# Minibinder design against a Croceicoccus pelagius BLUF domain

The starting design was a 91-residue, three-helix minibinder that laid its first helix between the strands and helices of a BLUF domain-containing protein from Croceicoccus pelagius. All structures and binding effects here were computed, not measured, and may be mistaken.

Target sequence: MLAMSQLCTLLYVSKSLITQPESINELLTVSRDINIQKEITGVLVLNSGRFLQVLEGHPDNVQLIYSRIVKDPRHEEVRLLLNSPISGRRFGRWSMAFLNPEEVPPILGATSFDELRLKADKTAGELLSLIQSMVTSDAASG

Starting binder: MLTKEQRAGVLFLILAMLFLEFEDFVKKNNLSSEEIEKEMEAVYFKYLYLFEEAVEASDDDEYSLEPTEEEIKIFEKFYDEMFEIVEKYAQ

Here is the predicted structure of the unmutated complex.
């Protein structure tokens, strides 16, 4: 494997303009094809009308794909949340894993911070388990 | 069982998702403004850095799915700071 030098991770959020569920499947199909060609792996989350996406790969390819994503008319208000070198892929089994909105329970369902604090370690553990299950699952034909 | 990198990826994704849920709460309650959004984003990046430090300081063993006490404290402080911002603007 290329050691030390040439992987990065990029995380962005955007406001989705997609209104029909079938458009998500089309997006995933095209994105997976491009990601395979550019050796990009990652995760796409759709939650509350927002896309949250991780891209991992060589910096030149990640930046190329990100510049196209920023101009994609299927979303707006793209904001960068993380852009850093990494020493190994975090989601390397997938050209793009998809986290289904119904599988992401709301964290702020609590009515007060006292209630939320009481559940903080359980809440973090539940989300870690959900994302880990999705990342390690063979349920999706890939 | 997670590698250190896989665990970091999961933690950072969860932090981003929590940040977005606070933004959704703010929007739903008609509190949106450039000021609150900049304050919330600054807190997000502060805690991203703290998580990066916590992950880099940990040992080389494989990681369980349960968060450590240090990770829980970082999430708890993130919650506190985000909630304080929301309360400030909800006056």
């Amino acid at each position: 494997m290329l050691a030390m030098s040439q992987l990065c991770t990029l995380l962005y959020v955007s406001k989705s303009l997609i209104t029909q569920p079938e458009s998500i499947n089309e997006l995933l199909t095209v994105s997976r094809d491009i990601n395979i060609q550019k050796e990009i792996t990652g995760v796409l989350v759709l939650n509350s009308g927002r896309f949250l996406q991780v891209l991992e790969g060589h910096p030149d390819n990640v930046q190329l794909i990100y510049s196209r994503i920023v101009k994609d008319p299927r979303h707006e208000e793209v904001r960068l949340l993380l852009n850093s070198p990494i020493s190994g892929r975090r989601f390397g089994r997938w050209s793009m894993a998809f986290l289904n909105p119904e599988e992401v329970p709301p964290i702020l369902g609590a009515t007060s911070f006292d209630e939320l604090r009481l559940k903080a370690d359980k809440t973090a553990g539940e989300l870690l388990s959900l994302i880990q299950s999705m990342v390690t699952s063979d349920a999706a034909s890939g | 069982m997670l590698t250190k990198e896989q665990r970091a990826g999961v933690l950072f994704l969860i932090l981003a998702m929590l940040f977005l849920e606070f933004e959704d709460f703010v929007k739903k309650n008609n509190l949106s403004s450039e000021e609150i959004e900049k304050e919330m984003e600054a807190v997000y990046f502060k805690y991203l850095y703290l998580f990066e430090e916590a992950v880099e300081a940990s040992d080389d063993d494989e990681y369980s799915l349960e968060p450590t006490e240090e990770e829980i404290k970082i999430f708890e402080k993130f919650y506190d700071e985000m909630f304080e911002i929301v309360e400030k603007y909800a006056q």

On binder helix 1, Phe12, Leu13 and Leu20 rested on the target's strands, while Val10, Leu11 and Ile14 faced the helix bearing target Leu127, Leu128 and Ile131. Binder Glu5, Glu23 and Asp24 paired with target arginines. Helix 2 reached target Leu81 and Leu82, and helix 3 met target Phe113, Arg117 and Ala124. Mutations below are all in the binder.

Candidate 1. G9Y/L20W/I72P/F83V was predicted to be strongly deleterious against the starting design, which remained the current lead. No reliable pose emerged. Binder Leu20 had sat against target Val13 and Leu52, and binder Phe83 against target Phe113. Larger rings at positions 9 and 20 may have crowded the interface, and proline may have disturbed helix 3, but these effects could not be separated.

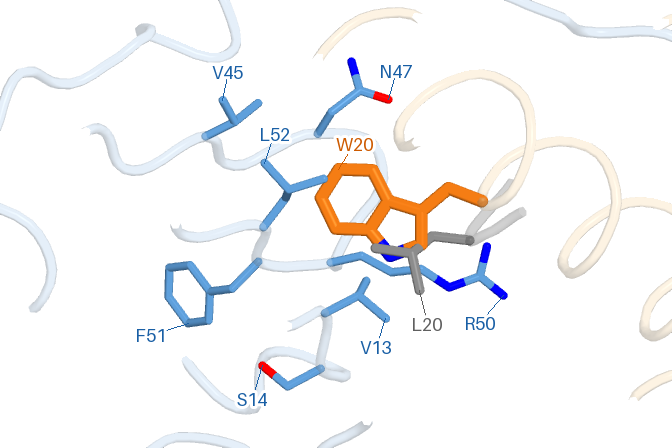
L20W near target Val13, Val45 and Leu52, with the old side chain gray, the new one orange and target residues blue. Each close-up shows one of several predicted models, with close polar atoms joined by dashes; a bond that most other predictions lack is treated as absent in the text.

Candidate 2. With E5R/M17V/E23D/L48M, the modelled interaction got much weaker. Binder Arg5 lay against target Arg89 and Arg90, putting a positive charge where Glu5 had formed a salt bridge. Binder Asp23 and Met48 kept their predecessors' partners, and Val17 touched target Leu127. Charge repulsion was a plausible cause, though untested alone.

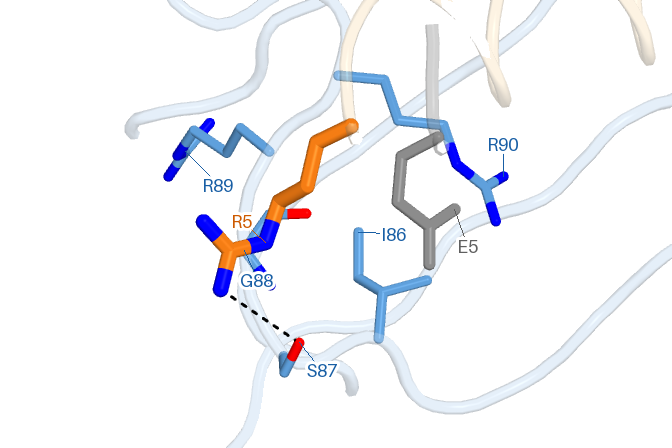
E5R beside target Ser87, Gly88, Arg89 and Arg90.

Candidate 3. F12W was predicted to be highly damaging. On helix 1, the new ring kept target Leu82 but exchanged Arg90 for Thr9, and binder Glu5 lost its hydrogen bonds to target Ser87. The larger indole probably fitted this spot poorly and shifted the helix.

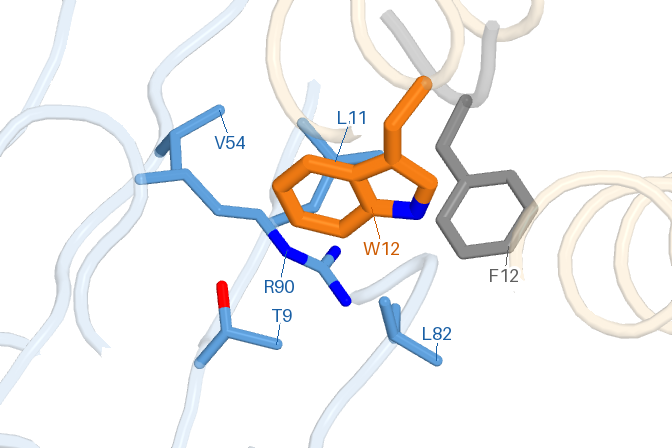
F12W among target Thr9, Leu82 and Arg90.

Candidate 4. A8I was predicted to be beneficial and became the current lead. Binder Ala8, on helix 1, had only grazed target Arg90, whereas isoleucine packed against it, probably using the nonpolar stretch of the arginine side chain. Binder Arg7 and Met17 also gained contact with target Leu128 and Leu127, respectively.

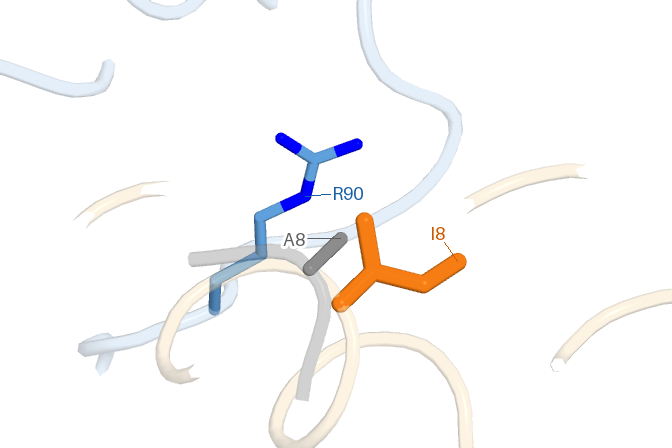
A8I next to target Arg90.

Candidate 5. A16I made the modelled interaction far weaker. Both side chains touched target Leu52, so the added bulk found no new partner. Further along helix 1, binder Leu13 traded target Val45 for Phe91, and binder Arg7 left target Leu128. This suggested too little room over the strands for a branched side chain.

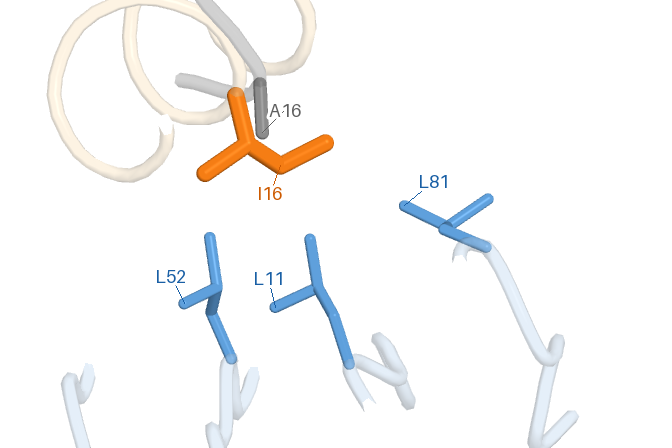
A16I facing target Leu11, Leu52 and Leu81.

Candidate 6. Y79F was predicted to be helpful and was carried forward. On helix 3, binder Tyr79 had packed against target Ala120 and Asp121 and hydrogen-bonded to the Ala120 backbone. Phenylalanine gave up that bond, kept the packing and added target Ala124. Without the hydroxyl, the ring may have settled better against these small nonpolar residues.

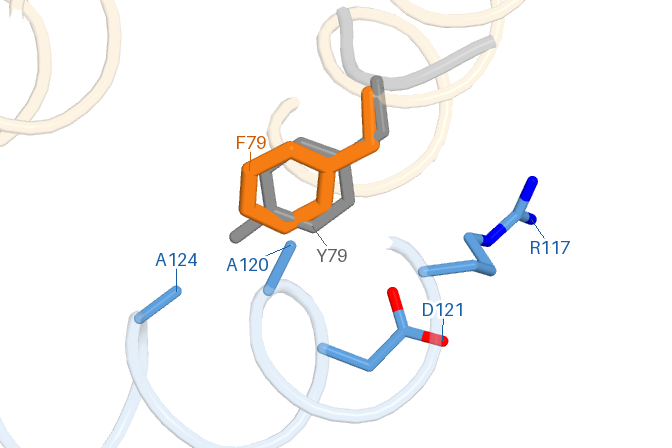
Y79F alongside target Arg117, Ala120, Asp121 and Ala124.

Candidate 7. E5L/Q6E/I14V/D80S strengthened the modelled interaction and became the current lead. Binder Leu5 packed against target Gly88 and Arg90 in place of the glutamate's polar contacts, while binder Glu6 formed a salt bridge with target Arg93. Binder Val14 still met target Leu127, Leu128 and Ile131, and Ser80 gave up the salt bridge to target Arg117. No single mutation could be credited.

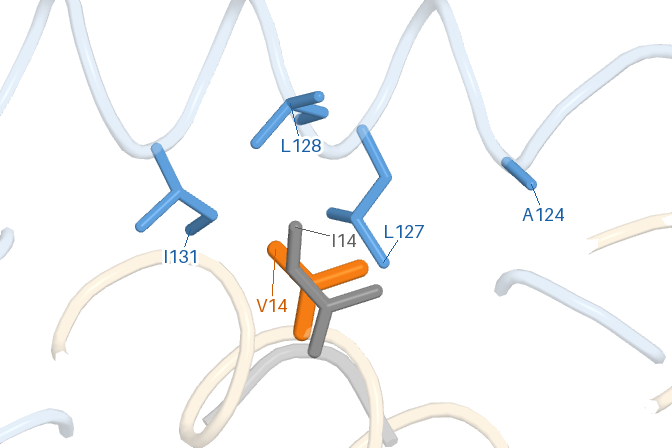
I14V against target Ala124, Leu127, Leu128 and Ile131.

Candidate 8. E66A was predicted to be neutral, so the current lead stayed. This binder loop position only brushed target Ser129 before and after, which suggested that its charge contributed little.

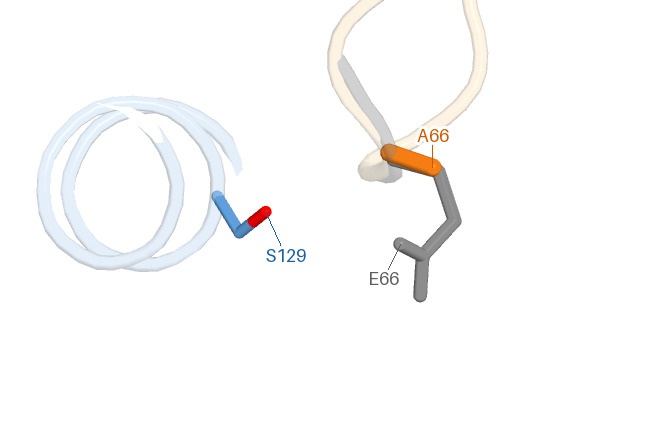
E66A near target Ser129.

Candidate 9. For E6Q/E21I/F22E/D24Q, the prediction was severely harmful. The amides at binder positions 6 and 24 lost the salt bridges to target Arg93 and Arg50. Binder Ile21 still touched target Ile107 and Leu108, but its side chain could not hydrogen-bond to their backbone. Binder Glu22 made no lasting contact where phenylalanine had covered target Leu108 and Leu116. Lost charge pairing and lost nonpolar packing could both have mattered.

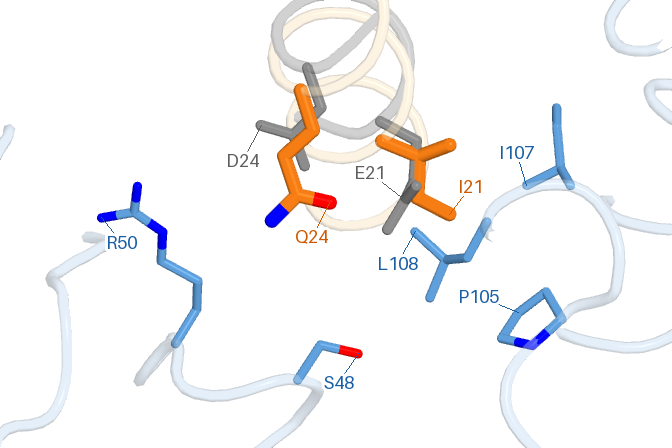
E21I and D24Q near target Arg50, Ile107 and Leu108.

Candidate 10. L11F was predicted to be deleterious. The ring on helix 1 met target Leu128, just as leucine had. Elsewhere, binder Tyr44 came away from target Leu81, and binder Glu21 lost its bond to the target Leu108 backbone. The extra bulk may have nudged the binder, though the local contact did not explain the result.

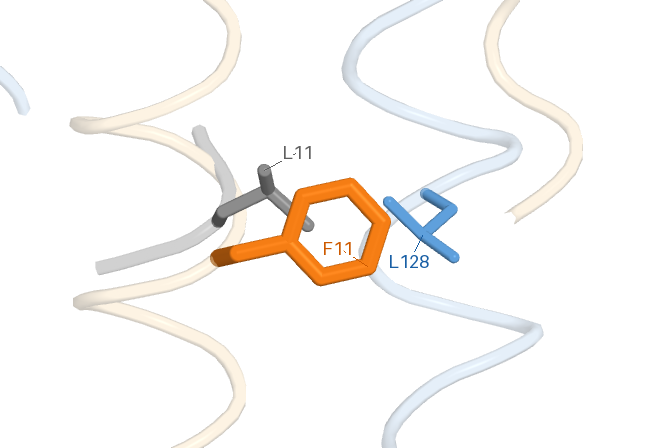
L11F beside target Leu128.

Candidate 11. The modelled interaction got much weaker with L13Y/F19W/Y63L/F75L. Binder Leu13 had nestled among target Val43, Val45, Leu52, Val54 and Phe91. Tyrosine kept Val43 and Val45 but otherwise reached only Leu99, perhaps being too long and polar for the pocket. Binder Leu63 lost a backbone hydrogen bond to target Gln132, while binder Trp19 and Leu75 added packing on target Leu81 and Leu128, respectively. The cause was not isolated.

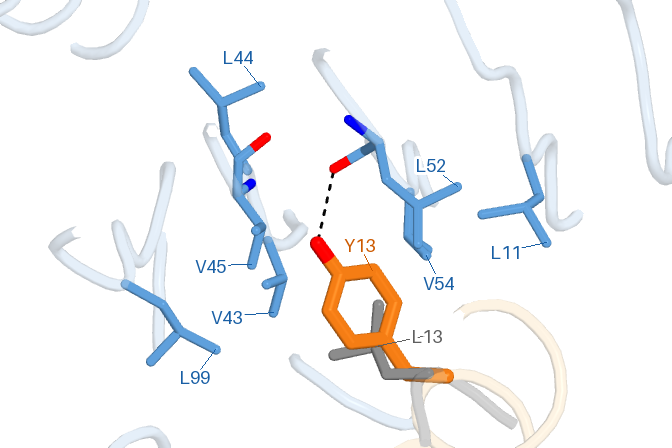
L13Y among target Val43, Val45, Leu52, Val54 and Leu99.

Candidate 12. E66Q was predicted to be harmless but brought no gain, and was not kept. Like glutamate and alanine at this loop position, glutamine scarcely reached target Ser129.

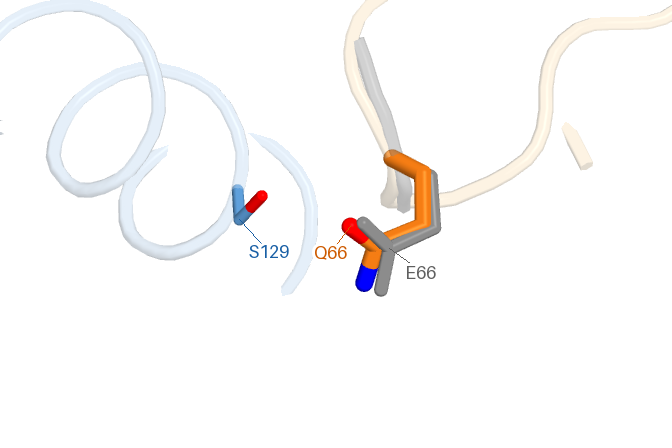
E66Q close to target Ser129.

Candidate 13. L20N was predicted to be very damaging, and left no trustworthy pose. In the current lead, binder Leu20 lay on target Val13 and Leu81. A shorter, polar amide presumably covered that nonpolar patch poorly. Together with the failed tryptophan combination, this hinted that both size and hydrophobicity mattered here.

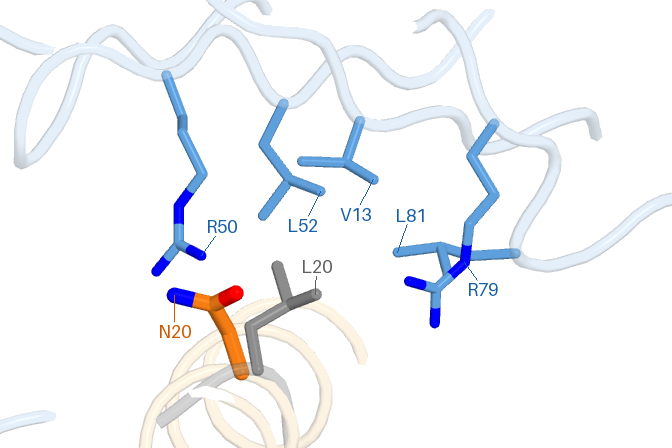
L20N, laid onto the earlier design's pose, near target Val13, Leu52 and Leu81.

Candidate 14. L5E/D59Q/S64P/A90M left the modelled interaction about the same and was set aside. Binder Glu5 regained its salt bridge to target Arg90, and binder Met90 reached target Phe113. In the binder's loop, Pro64 kept the backbone hydrogen bond to target Gln132, and position 59 stayed clear of the target. Small opposing effects may have cancelled.

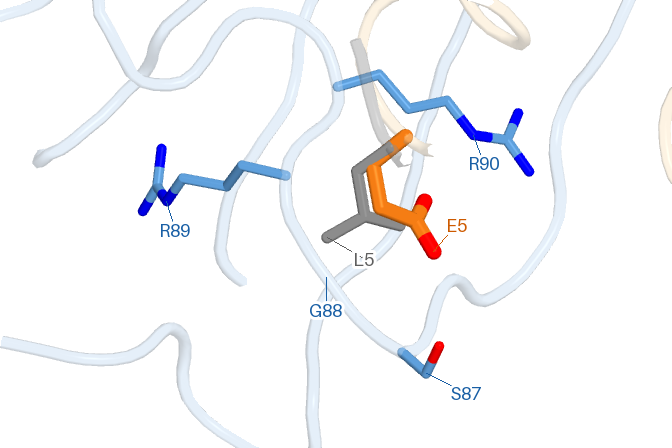
L5E by target Ser87, Gly88, Arg89 and Arg90.

Candidate 15. E21Q was predicted to be tolerated, without displacing the current lead. Binder Glu21 had packed on target Ile107 and Leu108 and hydrogen-bonded to the Leu108 backbone. Glutamine packed on Ile107 and bonded to its backbone instead, so a negative charge appeared unnecessary at this target loop.

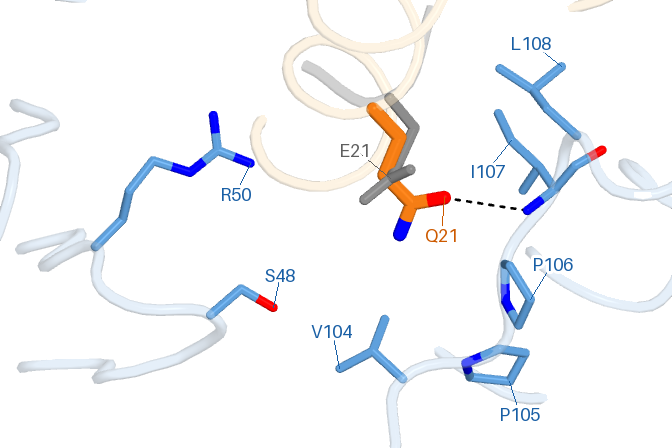
E21Q at the target loop containing Pro106, Ile107 and Leu108.

Candidate 16. F25W was predicted to be neutral and was not adopted. On helix 1, binder Phe25 had lain along target Ala110, Thr111, Ser112, Phe113 and Leu116. Tryptophan kept Phe113 and Leu116 and hydrogen-bonded to the Ala110 backbone, while binder Glu21 lost its bond to target Leu108. Gains and losses may have balanced.

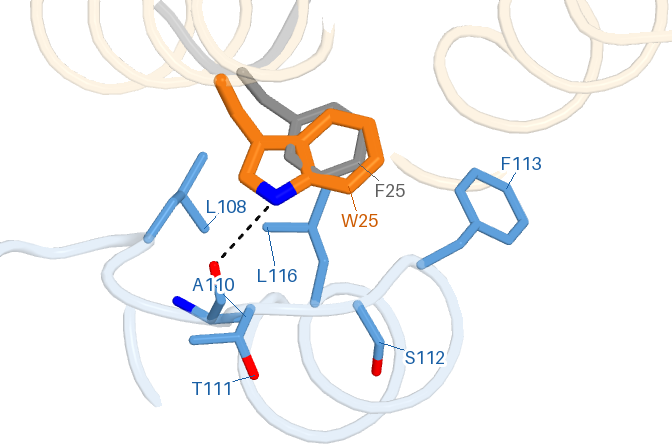
F25W near target Ala110, Thr111, Ser112, Phe113 and Leu116.

Candidate 7 was the best design overall, carrying E5L/Q6E/A8I/I14V/Y79F/D80S. Its interface was modelled with confidence, and its predicted binding was far better than that of the starting design.

Final binder: MLTKLERIGVLFLVLAMLFLEFEDFVKKNNLSSEEIEKEMEAVYFKYLYLFEEAVEASDDDEYSLEPTEEEIKIFEKFFSEMFEIVEKYAQ

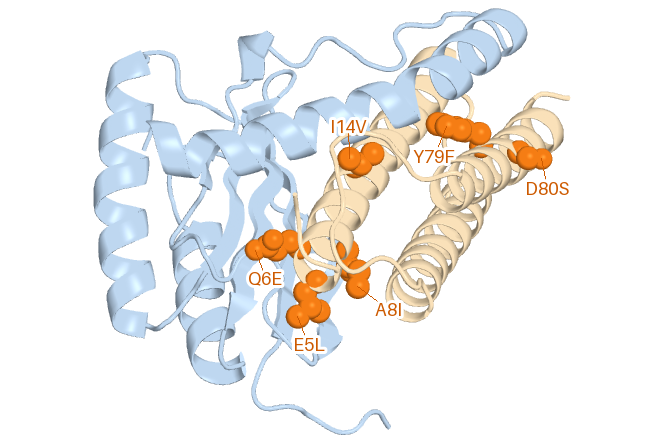
The final complex, with the target pale blue, the binder pale orange and side chains that differ from the start as orange spheres.

The predictions favored a closely fitted nonpolar face on binder helix 1: Phe12, Leu13 and Leu20 over the target's strands, a small Ala16 between them, and aliphatic Leu11 and Val14 against target Leu128 and its neighbors. Binder Ile8 suited target Arg90, and binder Phe79 suited target Ala120 and Ala124. Around this core, the best design kept aromatic Phe22 and Phe25 near target Leu116, and acidic Glu6, Glu23 and Asp24 opposite target Arg93, Arg79 and Arg50, though their separate contributions were untested.

Binder position 21 accepted glutamate or glutamine, position 25 phenylalanine or tryptophan, and position 66 every residue tried. The predictions argued against extra bulk at positions 11, 12 and 16 and a small polar residue at 20. Less certainly, because they came only in combinations, they disfavored arginine at 5, tyrosine at 13, tryptophan at 20 and glutamate at 22.